A methionine in a loop of the target, an archaeal thioredoxin-like fold protein, lay against several side chains of the starting nanobody, a single-domain antibody.

Target sequence: MNVTFFKSKDCPQCPRAQQVLEETIEELGADISVRYVDISTQDGRIEALNSMVMNTPSLVVEEEVYGKDYLLDKSRLKEILAV

Starting nanobody sequence: QVQLVETGGGLVQAGGSLRLSCVASGGISGIPMMGWFRQAPGKERDFVAGIGMESGITYYQDSVKGRFTISRDNAKNTVYLQMNSLKPEDTAVYYCKASYLRNSPYPFSAAVWGRGTLVTVSS

Backbone model:
Amino acid sequence: MNVTFFKSKDCPQCPRAQQVLEETIEELGADISVRYVDISTQDGRIEALNSMVMNTPSLVVEEEVYGKDYLLDKSRLKEILAV
Amino acid sequence: QVQLVETGGGLVQAGGSLRLSCVASGGISGIPMMGWFRQAPGKERDFVAGIGMESGITYYQDSVKGRFTISRDNAKNTVYLQMNSLKPEDTAVYYCKASYLRNSPYPFSAAVWGRGTLVTVSS
Repeated sequence: MNVTFFKSKDCPQCPRAQQVLEETIEELGADISVRYVDISTQDGRIEALNSMVMNTPSLVVEEEVYGKDYLLDKSRLKEILAV
Repeated sequence: QVQLVETGGGLVQAGGSLRLSCVASGGISGIPMMGWFRQAPGKERDFVAGIGMESGITYYQDSVKGRFTISRDNAKNTVYLQMNSLKPEDTAVYYCKASYLRNSPYPFSAAVWGRGTLVTVSS
């Protein structure tokens, strides 16, 4: 399973969201590959536009975009990552 | 069910203009963003232009800046792509894409694609 985590330089909630994501993957024991994209860079902004991502933190799974309401809550995040 | 219908594609000579339209219909949930993508033969589908439907903020691929203009009509859930100074390398199938809100049980964005409209630019 491949997912993309979008973050930015000036994003107070991004460090915690990333921590919750990484802990959730570890707890699931799932083979999940995370690609990290910083939208503060030009290449990262282009990738965000390709995925229709306007806000950070965001997680893209299969063209579905999940925001901070998912990324700051392990139970919600487990529901979308448990395949 | 949100559906997208593109219109306005066709054959045009280099230097010409076309105007694409994309109408979103179906569910009445929010549509935070709409955009245009294109796929030339043998290539990946690439972002062309996008617009935040509430903010009106526009985004453009560098290769189309100054030639293409995206605009919206929120009352009709419609976006337009005005394509000027067309070049043969703009030849592609143009797809509309919308980001729309869903709940289950918390909000997230899903994507929907149109079926595409062919733009052919002859030299």

Residues are numbered sequentially along each chain, without an antibody numbering scheme. That methionine, target Met52, touched binder Met33, Phe37, Lys97 and Ser99, while the binder's CDR3 loop ran along target Glu64, Val65 and Tyr66 to Tyr70. All structures and binding outcomes were computational estimates, and none was measured. Each candidate was made from the best design so far, called the reference, and compared with it.

The first candidate changed serine 99 to tyrosine, tyrosine 106 to histidine and proline 107 to aspartate, all in CDR3. It was predicted to perform far worse than the reference. No reliable pose emerged, so the fate of the old contacts with target Met52, Tyr70 and Arg76 was unknown, and no single edit could be blamed.

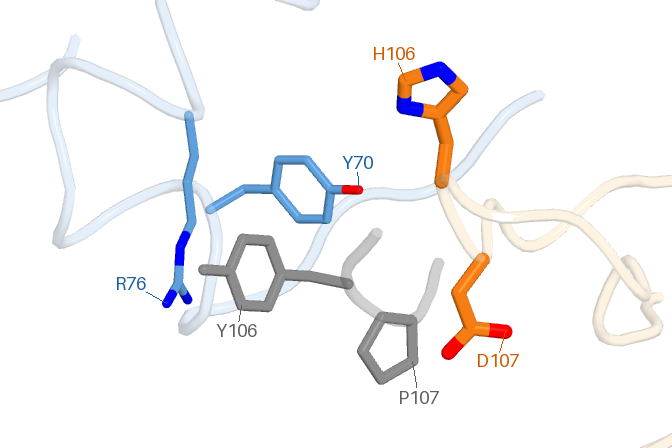
Tyrosine 106 to histidine and proline 107 to aspartate, overlaid on the earlier pose near target Tyr70 and Arg76, with old side chains gray, new ones orange and target residues blue. Each close-up shows one of several predicted models, with close polar atoms joined by dashes; a bond that most other predictions lack is treated as absent in the text.

Tyrosine 106 to threonine with phenylalanine 108 to histidine was classed as enhancing predicted affinity. Thr106 kept the backbone hydrogen bond to target Tyr70, touched Asp69 and hydrogen-bonded to Arg76. His108 retained the phenylalanine's contacts with target Glu64, Tyr66 and Tyr70 and added a hydrogen bond to Glu64, which also gained a salt bridge from binder Arg102. Smaller, polar side chains appeared to suit this charged surface, and the pair entered the reference.

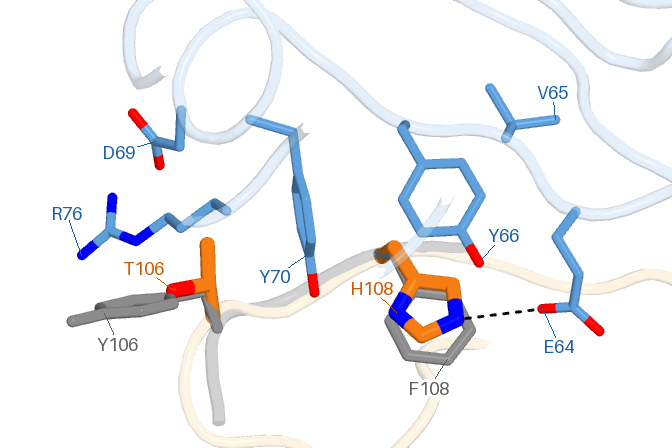
Tyrosine 106 to threonine and phenylalanine 108 to histidine, with target Glu64, Tyr66, Tyr70 and Arg76.

The predicted consequence of methionine 33 to valine, in CDR1, was greatly weakened binding. Valine still touched target Met52 and Met54, but binder His108 lost contact with target Tyr70. The shorter, branched side chain may have fitted the methionines less well.

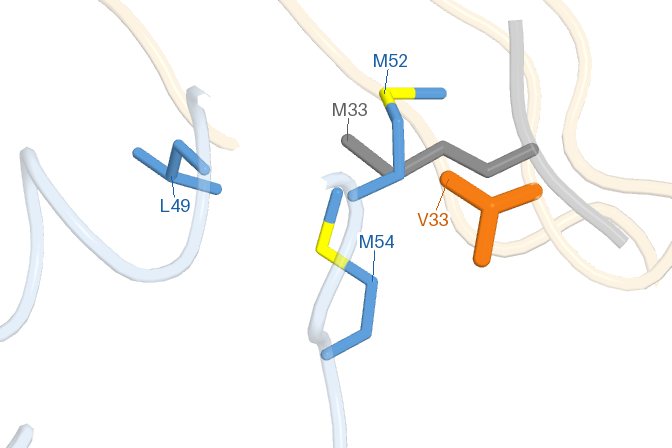
Methionine 33 to valine, with target Leu49, Met52 and Met54.

With proline 107 to aspartate alone, modelled binding was far worse. The proline had grazed target Tyr70, whereas the aspartate found no stable partner. The pose shifted, and binder Asp62, Lys97 and Thr106 lost hydrogen bonds to target Gln42, Asn50 and Tyr70, respectively. Proline's rigidity may have been supporting this version of the loop.

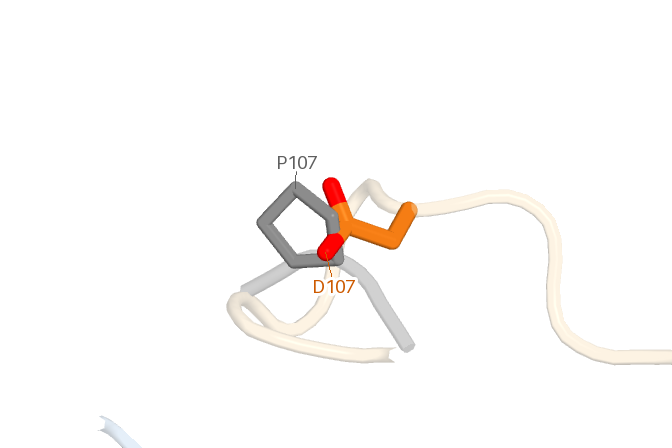
Proline 107 to aspartate, with no target residue close enough to be drawn.

Methionine 33 to isoleucine amounted to a large downgrade in predicted binding. Contact with target Met52 and Met54 persisted. Elsewhere, binder Ala110 reached target Glu64 and binder Asp62 lost its hydrogen bond to Gln42, changes that did little to explain so large a drop.

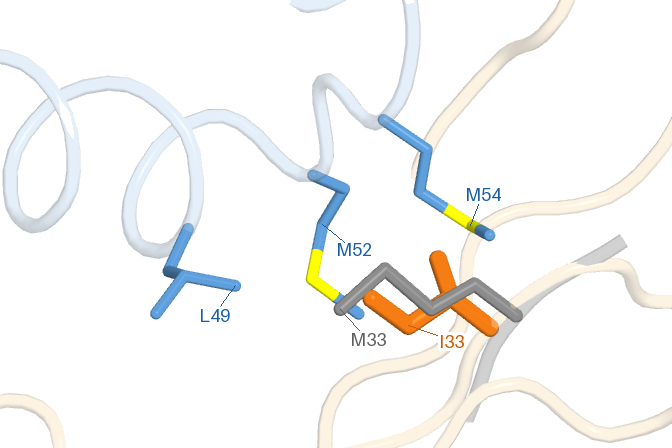
Methionine 33 to isoleucine, with target Leu49, Met52 and Met54.

A candidate carrying glycine 35 to alanine in CDR1 and serine 99 to threonine was expected to bind about as tightly as the reference. Alanine turned a marginal contact with target Met52 into a steady one, and threonine touched Met52 as serine had. Binder Lys97 lost its hydrogen bond to the target's Asn50 backbone. The added methyl groups were tolerated together but were not kept.

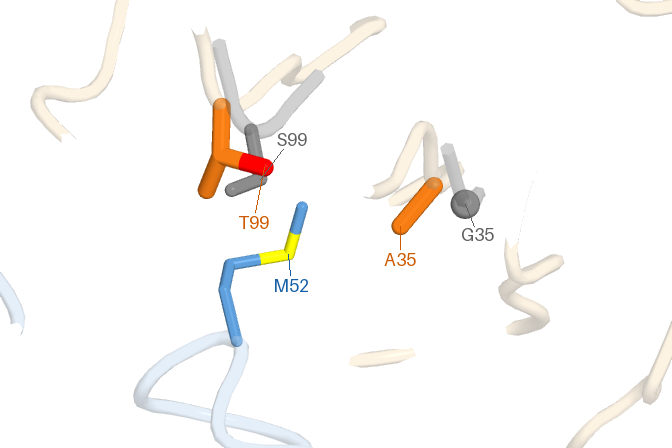
Glycine 35 to alanine and serine 99 to threonine, with target Met52.

The serine 99 to phenylalanine form performed far worse than the reference in prediction. Serine had rested against target Met52, but this candidate could not be placed reliably. Taken with the earlier Tyr99 candidate, the result suggested that an aromatic ring was too bulky here.

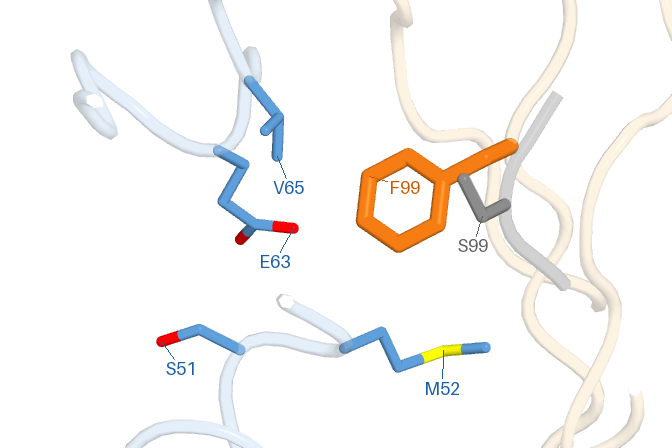
Serine 99 to phenylalanine, with target Ser51, Met52, Glu63 and Val65.

The combination of proline 105 to asparagine, proline 107 to aspartate and serine 109 to leucine was rated affinity-enhancing by computation. Asn105 hydrogen-bonded to target Tyr70, where proline had made no stable contact. Asp107 now paired backbone to backbone with target Gly67 and hydrogen-bonded to the Lys68 backbone, despite the nearby negative charge of Asp69. Leu109 kept serine's backbone bond to target Val65, and binder His108 gained a hydrogen bond to Tyr66, although Thr106 lost its backbone bond to Tyr70. Since Asp107 alone had fared poorly, its neighbours probably helped the loop adopt a shape that could use it. All three edits were carried forward.

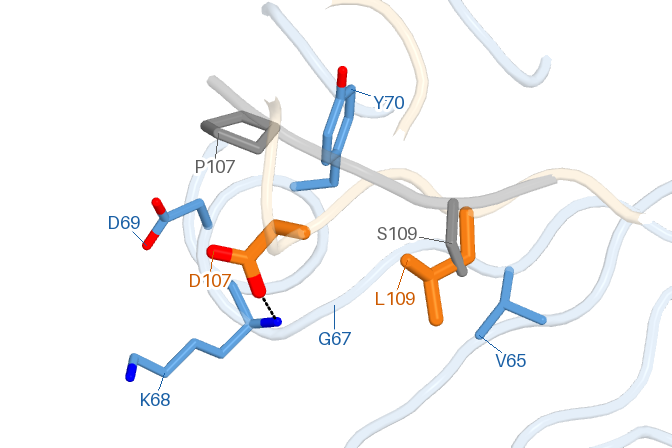
Proline 107 to aspartate and serine 109 to leucine, with the old binder overlaid on the new pose beside target Val65, Gly67, Lys68, Asp69 and Tyr70.

Histidine 108 to arginine, leucine 109 to tryptophan and alanine 110 to asparagine together resulted in much weaker predicted binding. Arg108 formed a salt bridge with target Glu64 but lacked histidine's hydrogen bond to Tyr66. Trp109 added a hydrogen bond to the target's Met52 backbone, and Asn110 added one to Glu64. Binder Phe47, however, lost its backbone bond to target Asn50. The larger side chains may have disturbed the overall fit despite their new bonds.

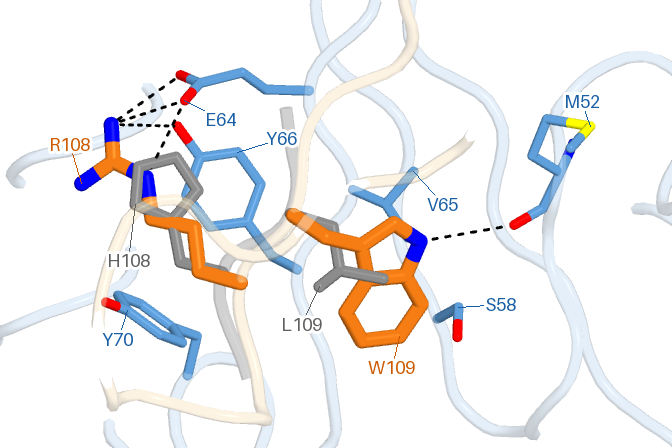
Histidine 108 to arginine and leucine 109 to tryptophan, with target Met52, Glu64, Val65, Tyr66 and Tyr70.

Under serine 99 to glycine, arginine 102 to glutamine and asparagine 105 to serine, computed binding was far worse. Gly99, like serine in this reference, only brushed target Met52. Neutral Gln102 could not maintain the salt bridge to target Glu64, and the shorter Ser105 lost the hydrogen bond to Tyr70. Either loss could have contributed, but the edits were not separated.

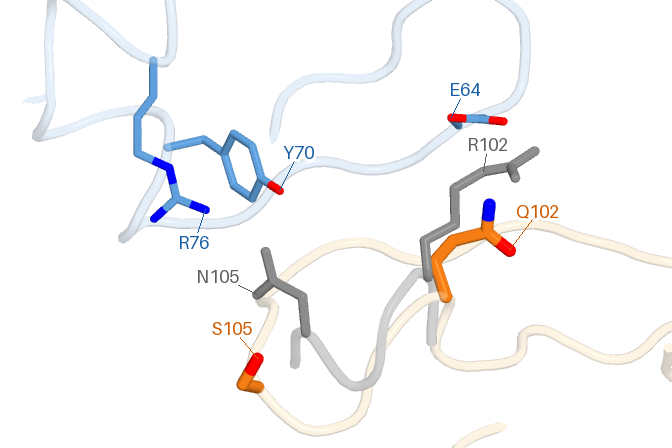
Arginine 102 to glutamine and asparagine 105 to serine, with target Glu64, Tyr70 and Arg76.

Reverting aspartate 107 to proline was a large downgrade for modelled binding. Proline touched only target Tyr70, the bonds to Gly67 and Lys68 disappeared, and binder Asn105 and His108 lost their hydrogen bonds to target Tyr70 and Tyr66. Proline has no backbone NH to donate, which plausibly mattered once the loop ran along Gly67. The preferred residue at 107 thus depended on the surrounding loop.

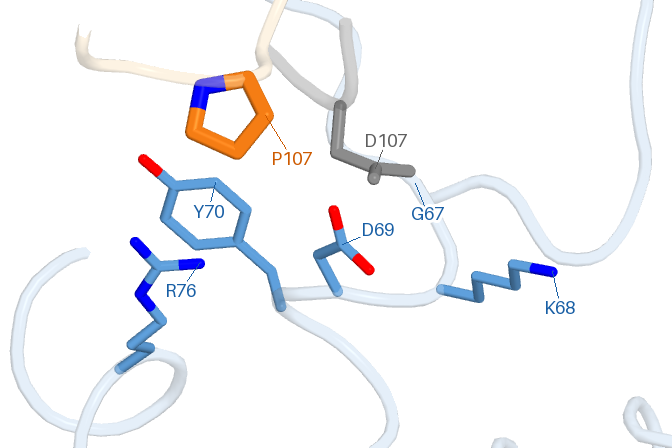
Aspartate 107 to proline, with target Gly67, Lys68, Asp69 and Tyr70.

Methionine 33 to isoleucine, applied to this newer reference, gave a candidate predicted to bind about equally tightly. Isoleucine again touched target Met52 and Met54, while binder Asp107 gained a hydrogen bond to the target's Gly67 backbone and Asn105 lost its bond to Tyr70. The remodelled CDR3 may have made position 33 less critical. Methionine was retained.

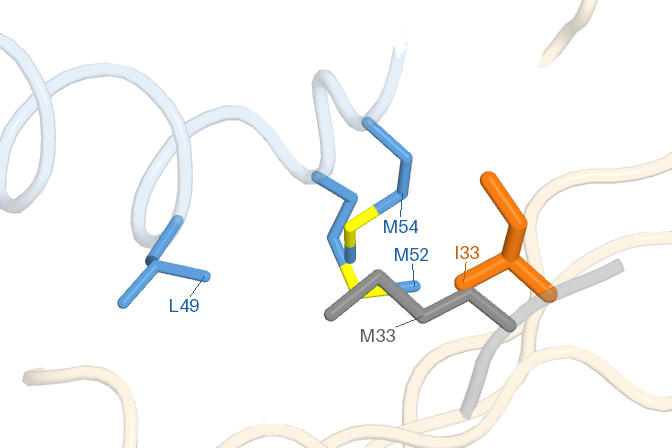
Methionine 33 to isoleucine, with target Leu49, Met52 and Met54.

Against the target, the serine 99 to leucine form was predicted to outperform the reference. Leucine settled against target Met52, which serine had scarcely reached. Binder Lys97 gained a salt bridge to target Glu63, and Tyr59 reached Met54. A flexible aliphatic side chain probably filled the space beside the methionine without the rigid bulk of a ring, although the aromatic residues had been tried only in earlier backgrounds. Leu99 joined the reference.

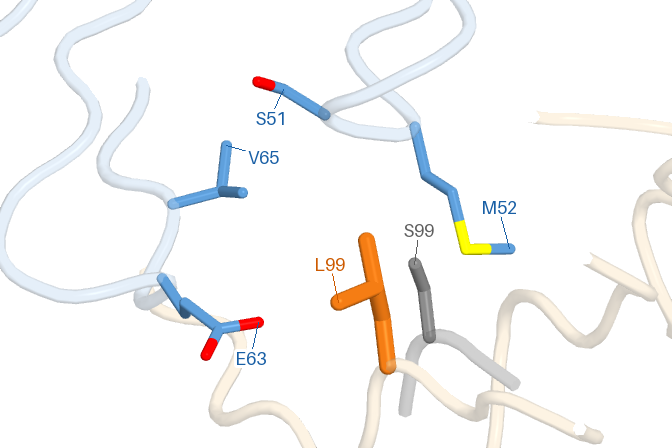
Serine 99 to leucine, with target Ser51, Met52, Glu63 and Val65.

Glycine 35 to glutamate was classed as strongly reducing predicted affinity. Glycine had lain just within reach of target Met52, and the candidate yielded no dependable pose. Alanine had been tolerated here, so the likely difficulty was a long, charged side chain in a confined, nonpolar space.

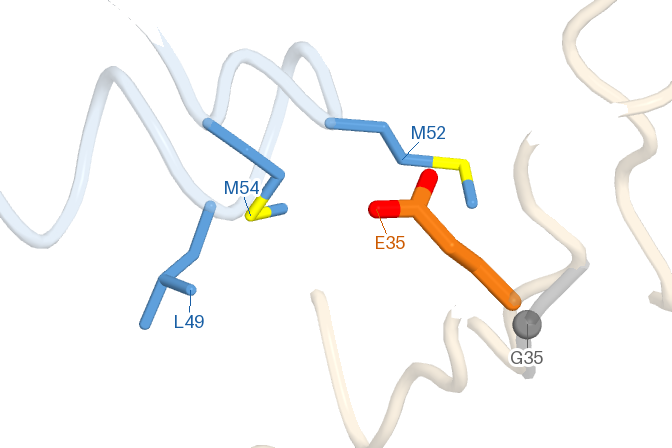
Glycine 35 to glutamate, overlaid on the earlier pose near target Leu49, Met52 and Met54.

The computed consequence of methionine 33 to isoleucine, now alongside Leu99, was preserved binding. The contacts with target Met52 and Met54 remained, and binder Asp107 gained hydrogen bonds to target Gly67 and Asp69 while Asn105 lost its bond to Tyr70. Isoleucine again offered no net advantage, and the reference was unchanged.

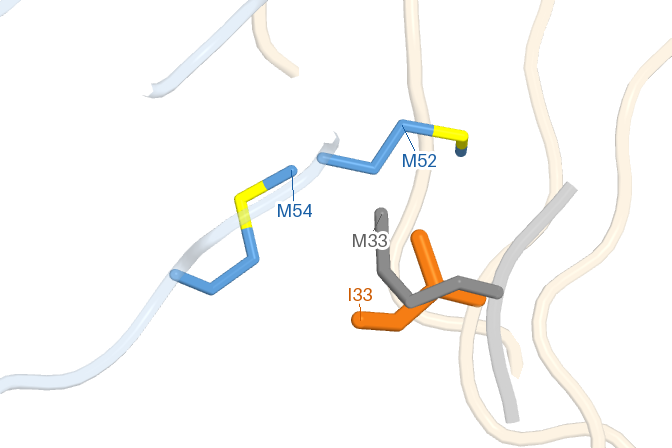
Methionine 33 to isoleucine, with target Met52 and Met54.

With alanine 111 to proline in CDR3, predicted binding was better. Alanine had touched target Glu63, whereas proline lay against both Glu63 and Glu64. Binder Asp107 gained hydrogen bonds to target Gly67 and Asp69, while the Lys97 salt bridge and the Asn105 hydrogen bond were lost. Similar shifts at 105 and 107 had accompanied the neutral isoleucine edit, so the benefit more likely came from proline's broader contact or a stiffer loop. The edit was kept.

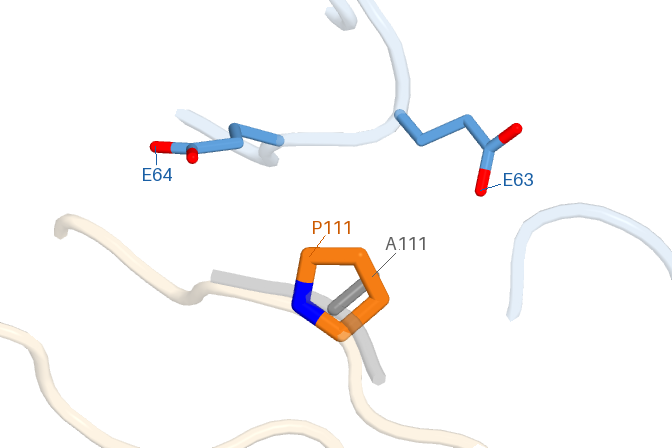
Alanine 111 to proline, with target Glu63 and Glu64.

Tyrosine 59 to leucine in CDR2, arginine 102 to lysine and leucine 109 to isoleucine together made a large downgrade in expected binding. Leu59 still touched target Leu49 but no longer reached Met54. Lys102 preserved the salt bridge to target Glu64, and Ile109 kept the backbone bond to Val65 while adding contact with it. Binder Asp107 lost the hydrogen bonds it had just gained. The shorter reach at 59 or a distorted CDR3 could have been responsible.

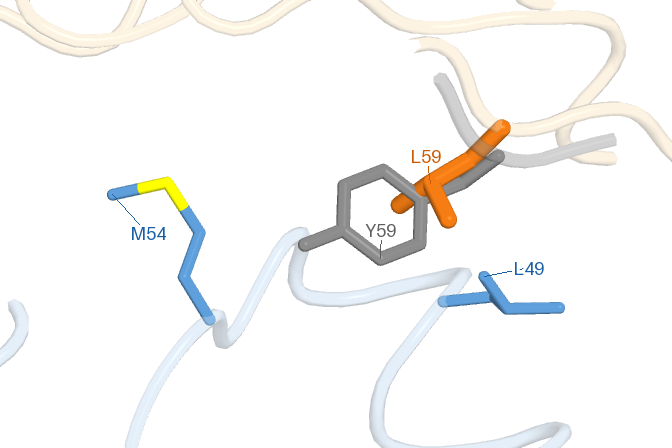
Tyrosine 59 to leucine, with target Leu49 and Met54.

The best design overall was the Pro111 reference, which also carried Leu99, Asn105, Thr106, Asp107, His108 and Leu109. It had a confidently modelled interface and was predicted to bind far better than the starting nanobody.

Final nanobody sequence: QVQLVETGGGLVQAGGSLRLSCVASGGISGIPMMGWFRQAPGKERDFVAGIGMESGITYYQDSVKGRFTISRDNAKNTVYLQMNSLKPEDTAVYYCKALYLRNSNTDHLAPVWGRGTLVTVSS

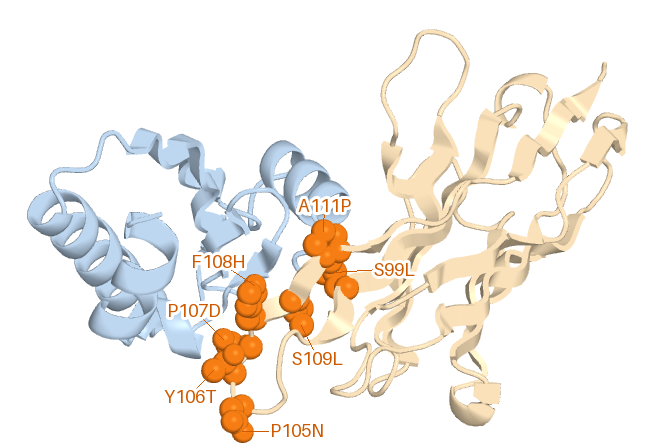
The final complex, with the target pale blue, the binder pale orange and side chains that differ from the start shown as orange spheres.

The predictions favored nonpolar cover for target Leu49, Met52 and Met54, supplied by binder Met33, Phe37, Phe47, Tyr59 and Leu99. Space beside Met52 appeared limited: leucine suited position 99, and glycine or alanine suited 35. Aromatic rings at 99, glutamate at 35 and valine at 33 were disfavored, while isoleucine at 33 was at best neutral.

Along the target's Glu63 to Tyr70 stretch, the predictions favored a CDR3 that paired its backbone with Val65 and Gly67 through positions 109 and 107. They also favored a positive charge at 102 facing target Glu64, a small polar residue at 106 against Tyr70, histidine at 108 bonding to Glu64 and Tyr66, and proline at 111, although the choices at 102, 106 and 108 were never tested singly. Aspartate at 107 was favored only in the loop carrying Asn105 and Leu109, where a return to proline was costly. Enlarging positions 108 to 110 together was disfavored, even though it added polar contacts.